Client: One glutamate stands out on my target, ribosomal protein uL29 from 16SrX: it sits in a helix, with my nanobody's CDR2 loop gathered around it.

Target: MKIQQFRKMNIKELQDNLINFKEEFFRLRFKLSLGQLTNTSQINKVKKNIARVKTVITDNFLSKKNFSKLENSNFKDTEENKKEKIILEKSIKSL

Starting nanobody: QVQLVESGGGLVQPGRSLRLSCAASGYTFENFGSAWYRQAPGKQRELVASIFVLGTIDYADSVKGRFTISRDNGKNTVYLQMNSLKPEDTAVYYCNVFVRSYWGQGTQVTVSS

Modelled complex:
């Protein structure tokens, strides 16, 4: 997948994709260990997509951190922003 | 929220074919892992076929060579083409999104002479 596709996703969708790619990675490694994998380049493709998703998750966290600094000076935090920040921080910890 | 709607089940004779469809809503899903499960009366739900985000596909041994999983990202739909159906394939068939354990009501497939 292209990085621009991930940049259109919300944090929950990014987490879902990361888990899905990690599961696909484990499945490809299992097939490889059994000698059942004919296209080994798929392992590298999955690795690249894991890295891309992690990059976009980190970019979202950094953007939210900077936005929170501005909001604390001028605006009240909303309950929605607090929930999204908690989800994003949890996602970073799970990288 | 993600909603999954299975369709395409029915009553068919042995050796016939059916195509199951699973439509998803609540995401614009172009690339997420999906699977088909089935549950026969008195048995545990079992994995039938899976398709991962980048197109890796797995089948249960009992359906290899007869069933084909596919997806159409433009329609946000996953399919199960079931050929050479046997009485042992009789079950309720469910689709699933790997990351979130969403289950619909399923679609009944009955293979009987």
């Amino acid at each position: 997948m292209k990085i621009q596709q991930f940049r259109k996703m919300n944090i929950k969708e990014l987490q879902d994709n990361l888990i899905n790619f990690k599961e696909e990675f484990f499945r490809l490694r299992f097939k490889l260990s059994l000698g059942q994998l004919t296209n080994t380049s798929q392992i590298n493709k999955v690795k690249k997509n894991i890295a891309r998703v992690k990059t976009v998750i980190t970019d979202n966290f950094l953007s939210k951190k900077n936005f929170s600094k501005l909001e604390n000076s001028n605006f009240k935090d909303t309950e929605e922003n607090k929930k999204e920040k908690i989800i994003l921080e949890k996602s970073i910890k799970s990288l | 929220q993600v909603q999954l709607v299975e369709s395409g089940g029915g009553l068919v004779q042995p050796g016939r074919s059916l195509r199951l469809s699973c439509a998803a809503s609540g995401y614009t899903f172009e690339n997420f892992g999906s699977a088909w499960y089935r549950q026969a009366p008195g048995k545990q739900r079992e994995l039938v076929a899976s398709i991962f985000v980048l197109g890796t596909i797995d089948y249960a041994d009992s359906v290899k060579g007869r069933f084909t999983i596919s997806r159409d990202n433009g329609k946000n739909t996953v399919y199960l083409q079931m050929n050479s159906l046997k009485p042992e394939d009789t079950a309720v068939y469910y689709c699933n999104v790997f990351v979130r354990s969403y289950w619909g009501q399923g679609t009944q497939v009955t293979v009987s002479s």

Consultant: That is target Glu24. All structures and binding outcomes here come from a model, and none is measured. Numbering is sequential along each chain, with no antibody scheme. Changes are always in the binder, and the residues they touch are the target's. Each trial is compared with the reference, the best design so far.

Client: Start with Y27S and D58G. In CDR1, Tyr27 hydrogen-bonds to Asp16; in CDR2, Asp58 forms salt bridges with Arg27 and Lys31. What happens to binding?

Consultant: The pair is predicted to impair it greatly, leaving no reliable pose. Glycine cannot pair with those positive charges, a plausible cause, though the shortened Tyr27 may contribute.

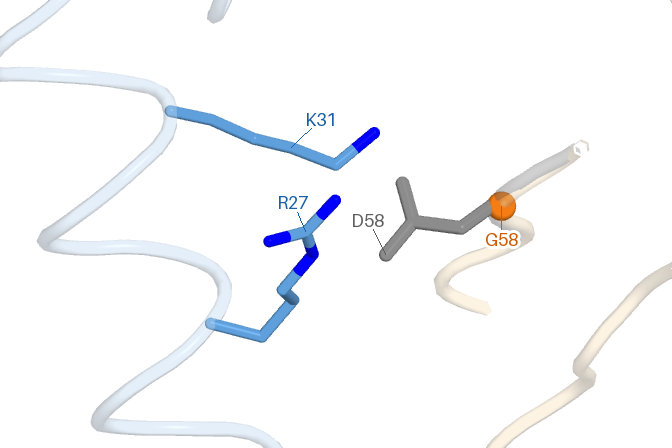
D58G on the reference pose beside Arg27 and Lys31, with the old side chain gray, the new orange and target residues blue. In every panel, a dashed line is a polar contact in that particular model; the description keeps to bonds found in a majority of the models.

Client: CDR2's Val53 rests against Met1 and Phe21, its backbone bonded to Glu24, which Gly55 grazes. Good or bad: V53H with G55Y?

Consultant: Very bad, in the prediction. The binder finds no clear placement, perhaps because two new rings crowd the loop.

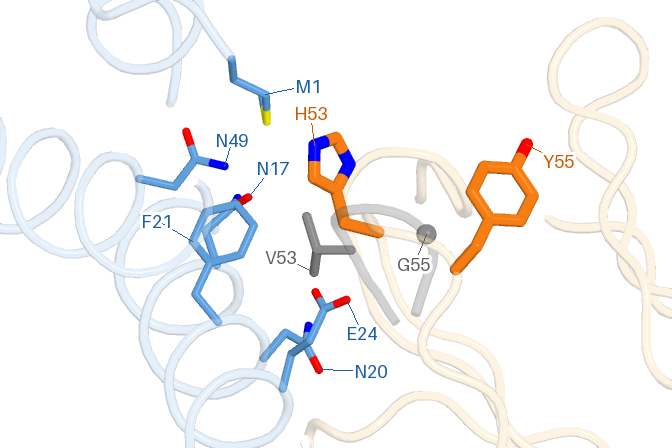
V53H and G55Y near target Phe21 and Glu24.

Client: CDR1's Asn31 touches Met1, while CDR3's Val97 has no steady contact. Would N31L with V97Y hurt?

Consultant: No, they are predicted to help, and become the reference. Leucine meets Met1, Gln5 and Met9, with a backbone bond to Asn17, and tyrosine hydrogen-bonds to Asp16. Binder Gly33 gains a backbone bond to Asn20. Leucine plausibly suits the greasy methionines, but either change could be responsible.

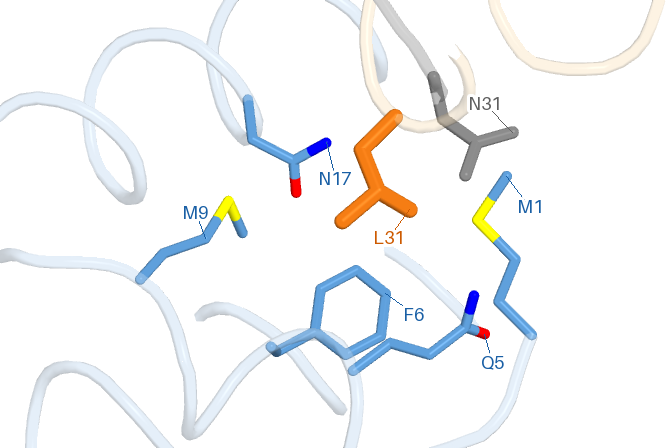
N31L among target Met1, Gln5, Met9 and Asn17.

Client: Are Y27E, F52Y, T56S and V99K together worth synthesizing? Tyr27 now grazes Glu13. In CDR2, Phe52 lies along Glu23, Glu24 and Arg27, and Thr56 bonds to Glu24 while touching Leu28 and Lys31. CDR3's Val99 meets Asp16, Ile19 and Asn20.

Consultant: No, predicted binding is far worse, with no dependable pose. The cause cannot be separated among these changes.

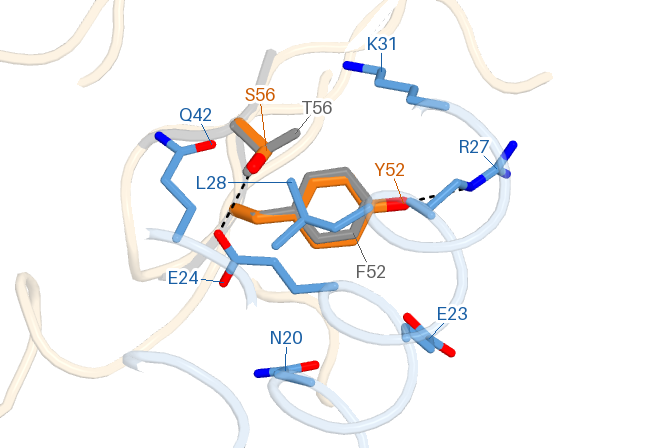
T56S and F52Y near target Glu24, Arg27 and Leu28.

Client: Do V53P and F98W reduce binding? Val53 touches Met1, Asn20 and Phe21 and bonds to Glu24; CDR3's Phe98 brushes Asn20.

Consultant: Yes, the model says they do. Tryptophan bonds to Asn20 and reaches Glu23. Proline keeps Asn20 and Phe21 but loses Met1 and, lacking a backbone NH, the Glu24 bond. Binder Gly33's Asn20 bond gives way to one from Phe32, and contacts with Arg27 and Lys31 thin out. Perhaps the loops fit less well in this setting.

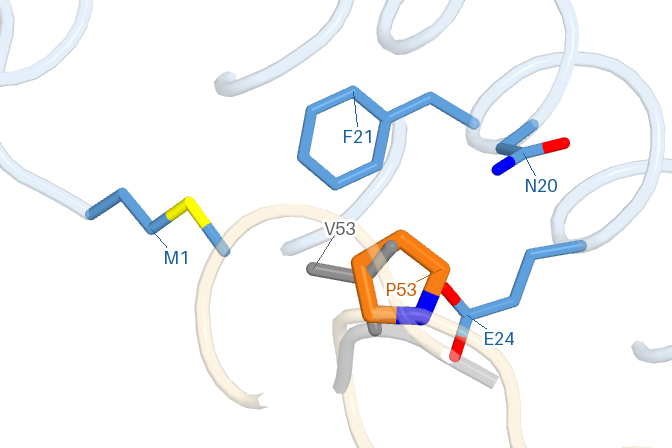
V53P beside target Met1, Asn20, Phe21 and Glu24.

Client: What is the effect of T56Y with V99G? Thr56 holds Glu24, Leu28 and Lys31; Val99 touches Asp16, Ile19 and Asn20.

Consultant: Positive, as predicted, so this becomes the reference. Tyrosine gives up the Glu24 bonds and lies against Leu28 and Leu37. Glycine only skims Ile19, while binder Phe98 gains Glu23 and Glu24. Removing valine may let CDR3 settle differently.

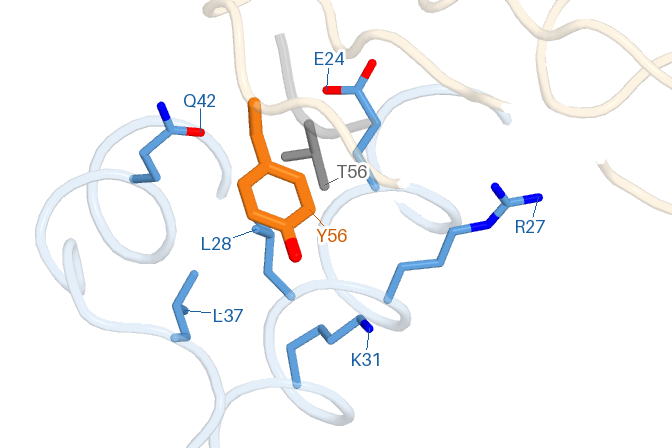
T56Y near target Glu24, Leu28 and Leu37.

Client: Explain Y27V, V53Q, F98Y and R100N together. Tyr27 grazes Glu13; Val53 meets Met1, Phe21 and Glu24; Phe98 spans Asn20, Glu23, Glu24 and Arg27; CDR3's Arg100 salt-bridges Asp16.

Consultant: They greatly impair predicted binding. Glutamine bonds to Asn17's backbone and tyrosine to Asn20 and Arg27, but valine and asparagine hold nothing steadily. Losing the salt bridge may matter, as may repulsion between binder Lys64 and target Lys31, now close together.

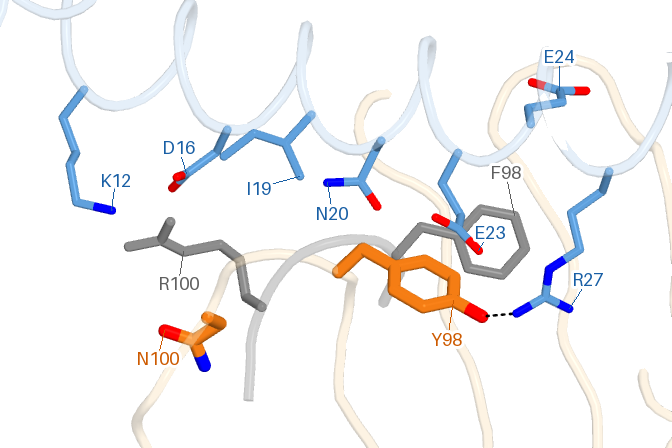
F98Y and R100N near target Asp16, Asn20 and Arg27.

Client: Good or bad: V53P, Y56T, Y97V and F98W? Val53 and Phe98 sit as just described, Tyr56 touches Leu28 and Leu37, and Tyr97 skims Asp16.

Consultant: Good, by prediction, and all are carried forward. Threonine recovers its Glu24 bonds, proline rests on Asn20 and Phe21, and valine makes no steady contact. Tryptophan covers Asn20 and Glu23, its backbone bonded to Asn20, and binder Glu30 gains a bond to Gln5. This differs from the earlier, unsuccessful V53P and F98W variant only at 97 and 99, so smaller residues there may accommodate the pair.

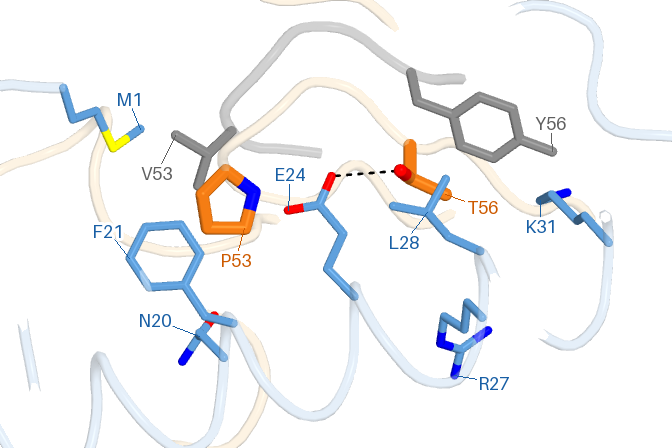
Y56T and V53P near target Phe21, Glu24 and Leu28.

Client: CDR1's Phe32 covers Met9, Glu13, Asp16 and Asn17, and Trp98 covers Asn20 and Glu23. Would F32Q with W98E hurt?

Consultant: Yes, they are predicted to hurt badly, with no convincing pose. Both rings go, and a negative charge near Glu23 would likely be repelled.

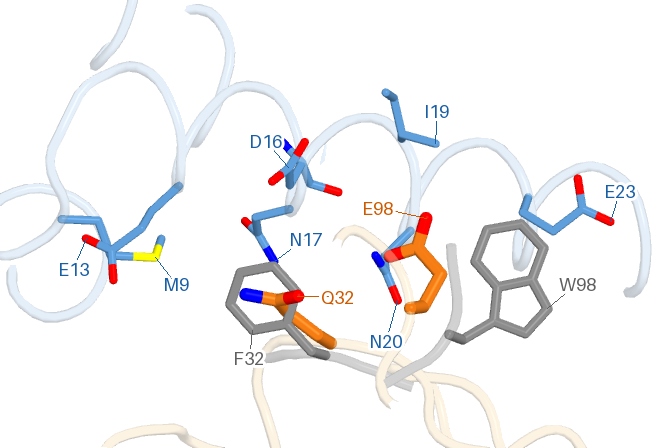
W98E and F32Q on the reference pose near target Asp16, Asn20 and Glu23.

Client: Is F52K with P53L worth making? Phe52 contacts Glu23, Glu24 and Arg27; Pro53 contacts Asn20 and Phe21.

Consultant: No, it is expected to bind far worse, and its placement is uncertain. Lysine might seem suited to the glutamates, but it lacks the flat ring and would neighbor Arg27. Leucine could also be at fault.

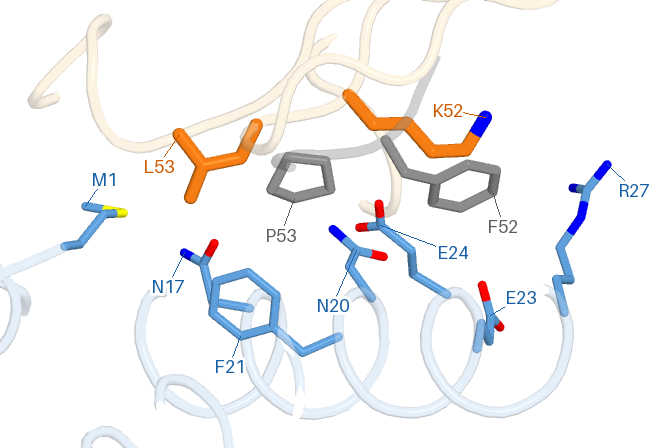
P53L and F52K near target Phe21, Glu23 and Arg27.

Client: Do E30D, L31F, F32L and F52M reduce binding? CDR1's Glu30 bonds to Gln5, and Leu31 touches Met1, Gln5, Phe6 and Met9. Phe32 and Phe52 sit as before.

Consultant: Yes, predicted binding falls. Aspartate loses Gln5, phenylalanine misses Phe6 and the Asn17 backbone bond, and leucine drops Met9 and Glu13. Methionine keeps Phe52's partners and adds Asn20, so a looser CDR1 is the likelier explanation.

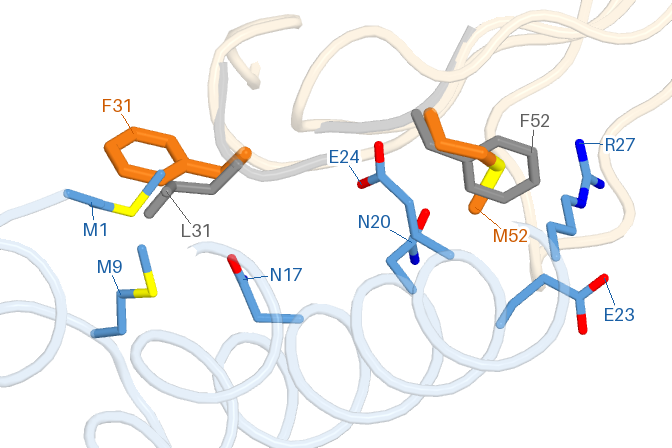
L31F and F52M near target Met1, Met9, Glu24 and Arg27.

Client: L31F with P53V? Leu31 occupies that patch around Phe6, and Pro53 leans on Asn20 and Phe21.

Consultant: Negative, strongly so in the model. Valine regains the Glu24 backbone bond, but phenylalanine misses Phe6 and binder Leu54 loses Met1. The ring may fit poorly, though these small shifts hardly explain so large a drop.

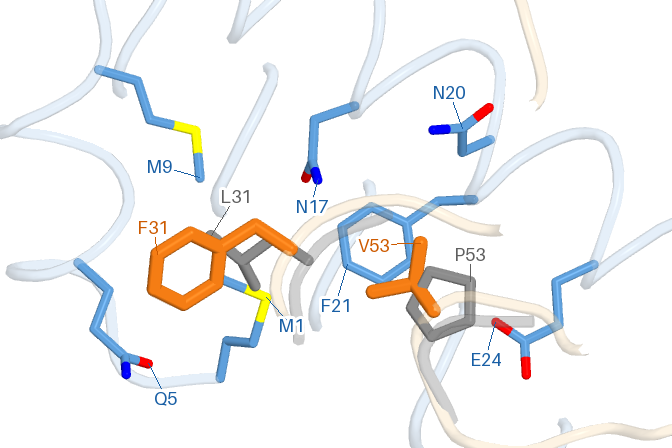
L31F and P53V near target Met1, Met9, Phe21 and Glu24.

Client: What do G55L and W98N do? Gly55's backbone now bonds to Glu24, and Trp98 covers Asn20 and Glu23.

Consultant: They sharply impair predicted binding. Leucine loses that bond; asparagine bonds to Asn20 but misses Glu23. The loop may need glycine's flexibility, and asparagine offers much less surface.

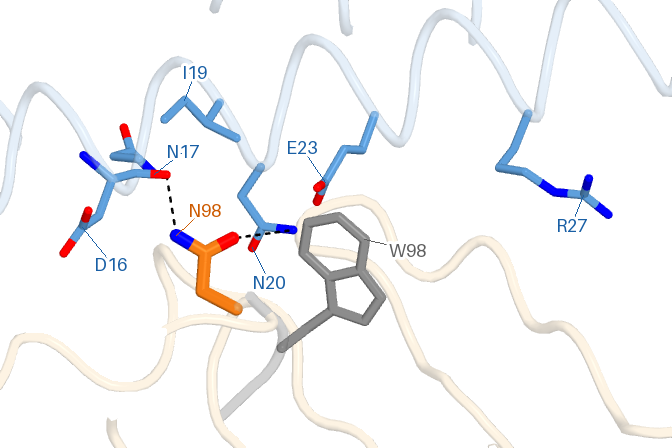
W98N beside target Asn20 and Glu23.

Client: Good or bad: F32G, L54R, D58F and W98Y? CDR2's Leu54 nestles among Met1, Phe21, Glu24, Lys45 and Val46. Phe32 covers Met9 and its neighbors, Asp58 pairs with Arg27 and Lys31, and Trp98 covers Asn20 and Glu23.

Consultant: Very bad, the model suggests, with no trustworthy pose. Arginine seems ill suited to a greasy pocket beside Lys45, but the salt bridges and Phe32's ring vanish too.

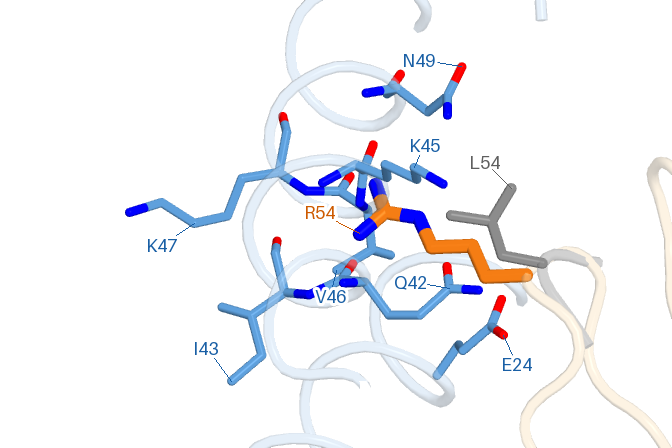
L54R on the reference pose near target Glu24, Lys45 and Val46.

Client: Would E30S, L31Y, P53V and W98F hurt? The old residues touch Gln5, the Phe6 patch, Phe21 and Asn20, respectively.

Consultant: Yes, severely, by prediction. Serine loses Gln5, tyrosine misses Gln5 and Phe6, and phenylalanine only brushes Asn20. Valine's Glu24 bond apparently cannot make up for that.

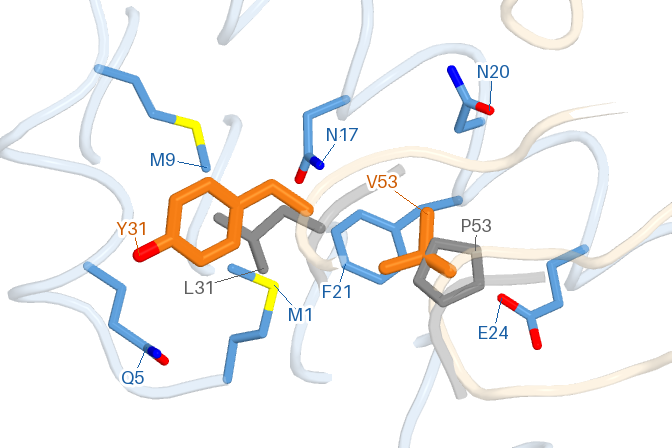
L31Y and P53V near target Met1, Met9 and Phe21.

Client: CDR1's Gly33 bonds to Asn20 through its backbone, and Arg100 pairs with Asp16. Is G33L with R100Y worth synthesizing?

Consultant: No, modelled binding is far worse. Leucine keeps the bond and leans on Asn20, tyrosine has no lasting contact, and binder Trp98 trades Glu23 for Asp16. The lost salt bridge or crowding by leucine could explain it.

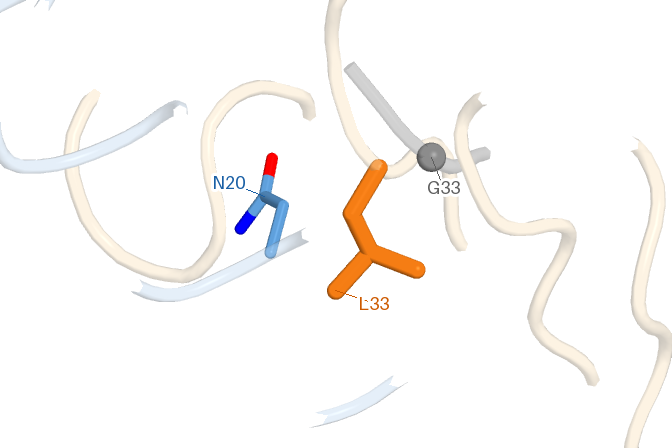
G33L beside target Asn20.

Client: Do F52K and P53K reduce binding? Phe52 lies along Glu23, Glu24 and Arg27, with Pro53 against Asn20 and Phe21.

Consultant: Yes, drastically in the prediction, and no credible pose emerges. This stretch seems to want nonpolar contact despite its glutamates.

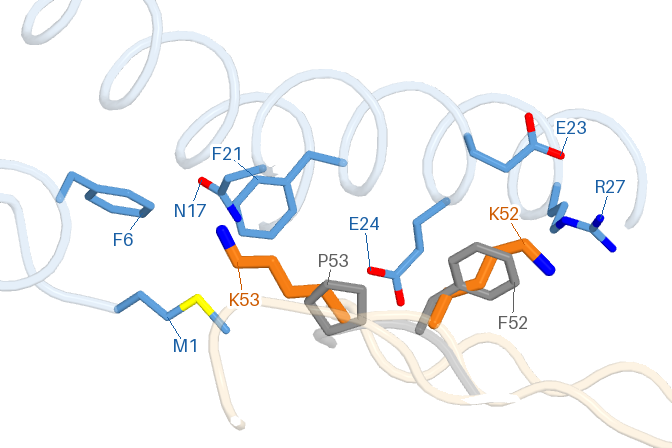
P53K and F52K on the reference pose near target Phe21, Glu24 and Arg27.

Client: T28S with L31G? CDR1's Thr28 skims Met9; Leu31 touches Met1, Gln5, Phe6 and Met9.

Consultant: Negative, by a large predicted margin. Serine has no steady contact, glycine keeps only the Asn17 backbone bond, and binder Leu54 loses Met1. Emptying the greasy patch is the likely cause.

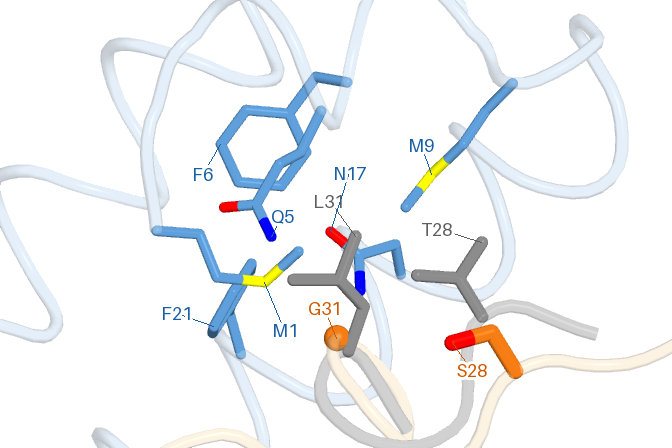
L31G and T28S near target Met1, Phe6 and Met9.

Client: Which design is best overall?

Consultant: The reference from the eighth trial, carrying N31L, V53P, F98W and V99G relative to the start. It is predicted to bind far better than the starting nanobody, with a confidently modelled interface.

Final nanobody: QVQLVESGGGLVQPGRSLRLSCAASGYTFELFGSAWYRQAPGKQRELVASIFPLGTIDYADSVKGRFTISRDNGKNTVYLQMNSLKPEDTAVYYCNVWGRSYWGQGTQVTVSS

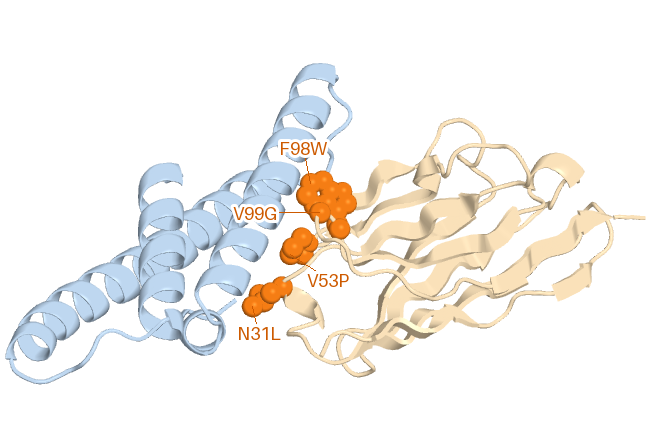
The final complex, with the target pale blue, the binder pale orange and side chains that differ from the start as orange spheres.

Client: So what does this target want?

Consultant: The predictions favor nonpolar cover framed by polar bonds, though changes came in groups, so individual roles are inferred. In CDR1, they favor Leu31 against target Met1, Phe6 and Met9, Phe32's ring alongside, and Glu30 reaching target Gln5.

In CDR2, they favor aromatic Phe52, compact Pro53 and greasy Leu54 around target Phe21 and Glu24, with Gly55 and Thr56 bonding to Glu24, although tyrosine also served at 56. In CDR3, they favor Trp98 over target Asn20 and Glu23, flanked by small Val97 and Gly99.

They also favor keeping the charge pairs: binder Asp58 with target Arg27 and Lys31, and binder Arg100 with target Asp16. They argue against positive charges at binder positions 52 to 54, bulk at 33 or 55, a ring or glycine at 31, and short polar or acidic side chains at 98.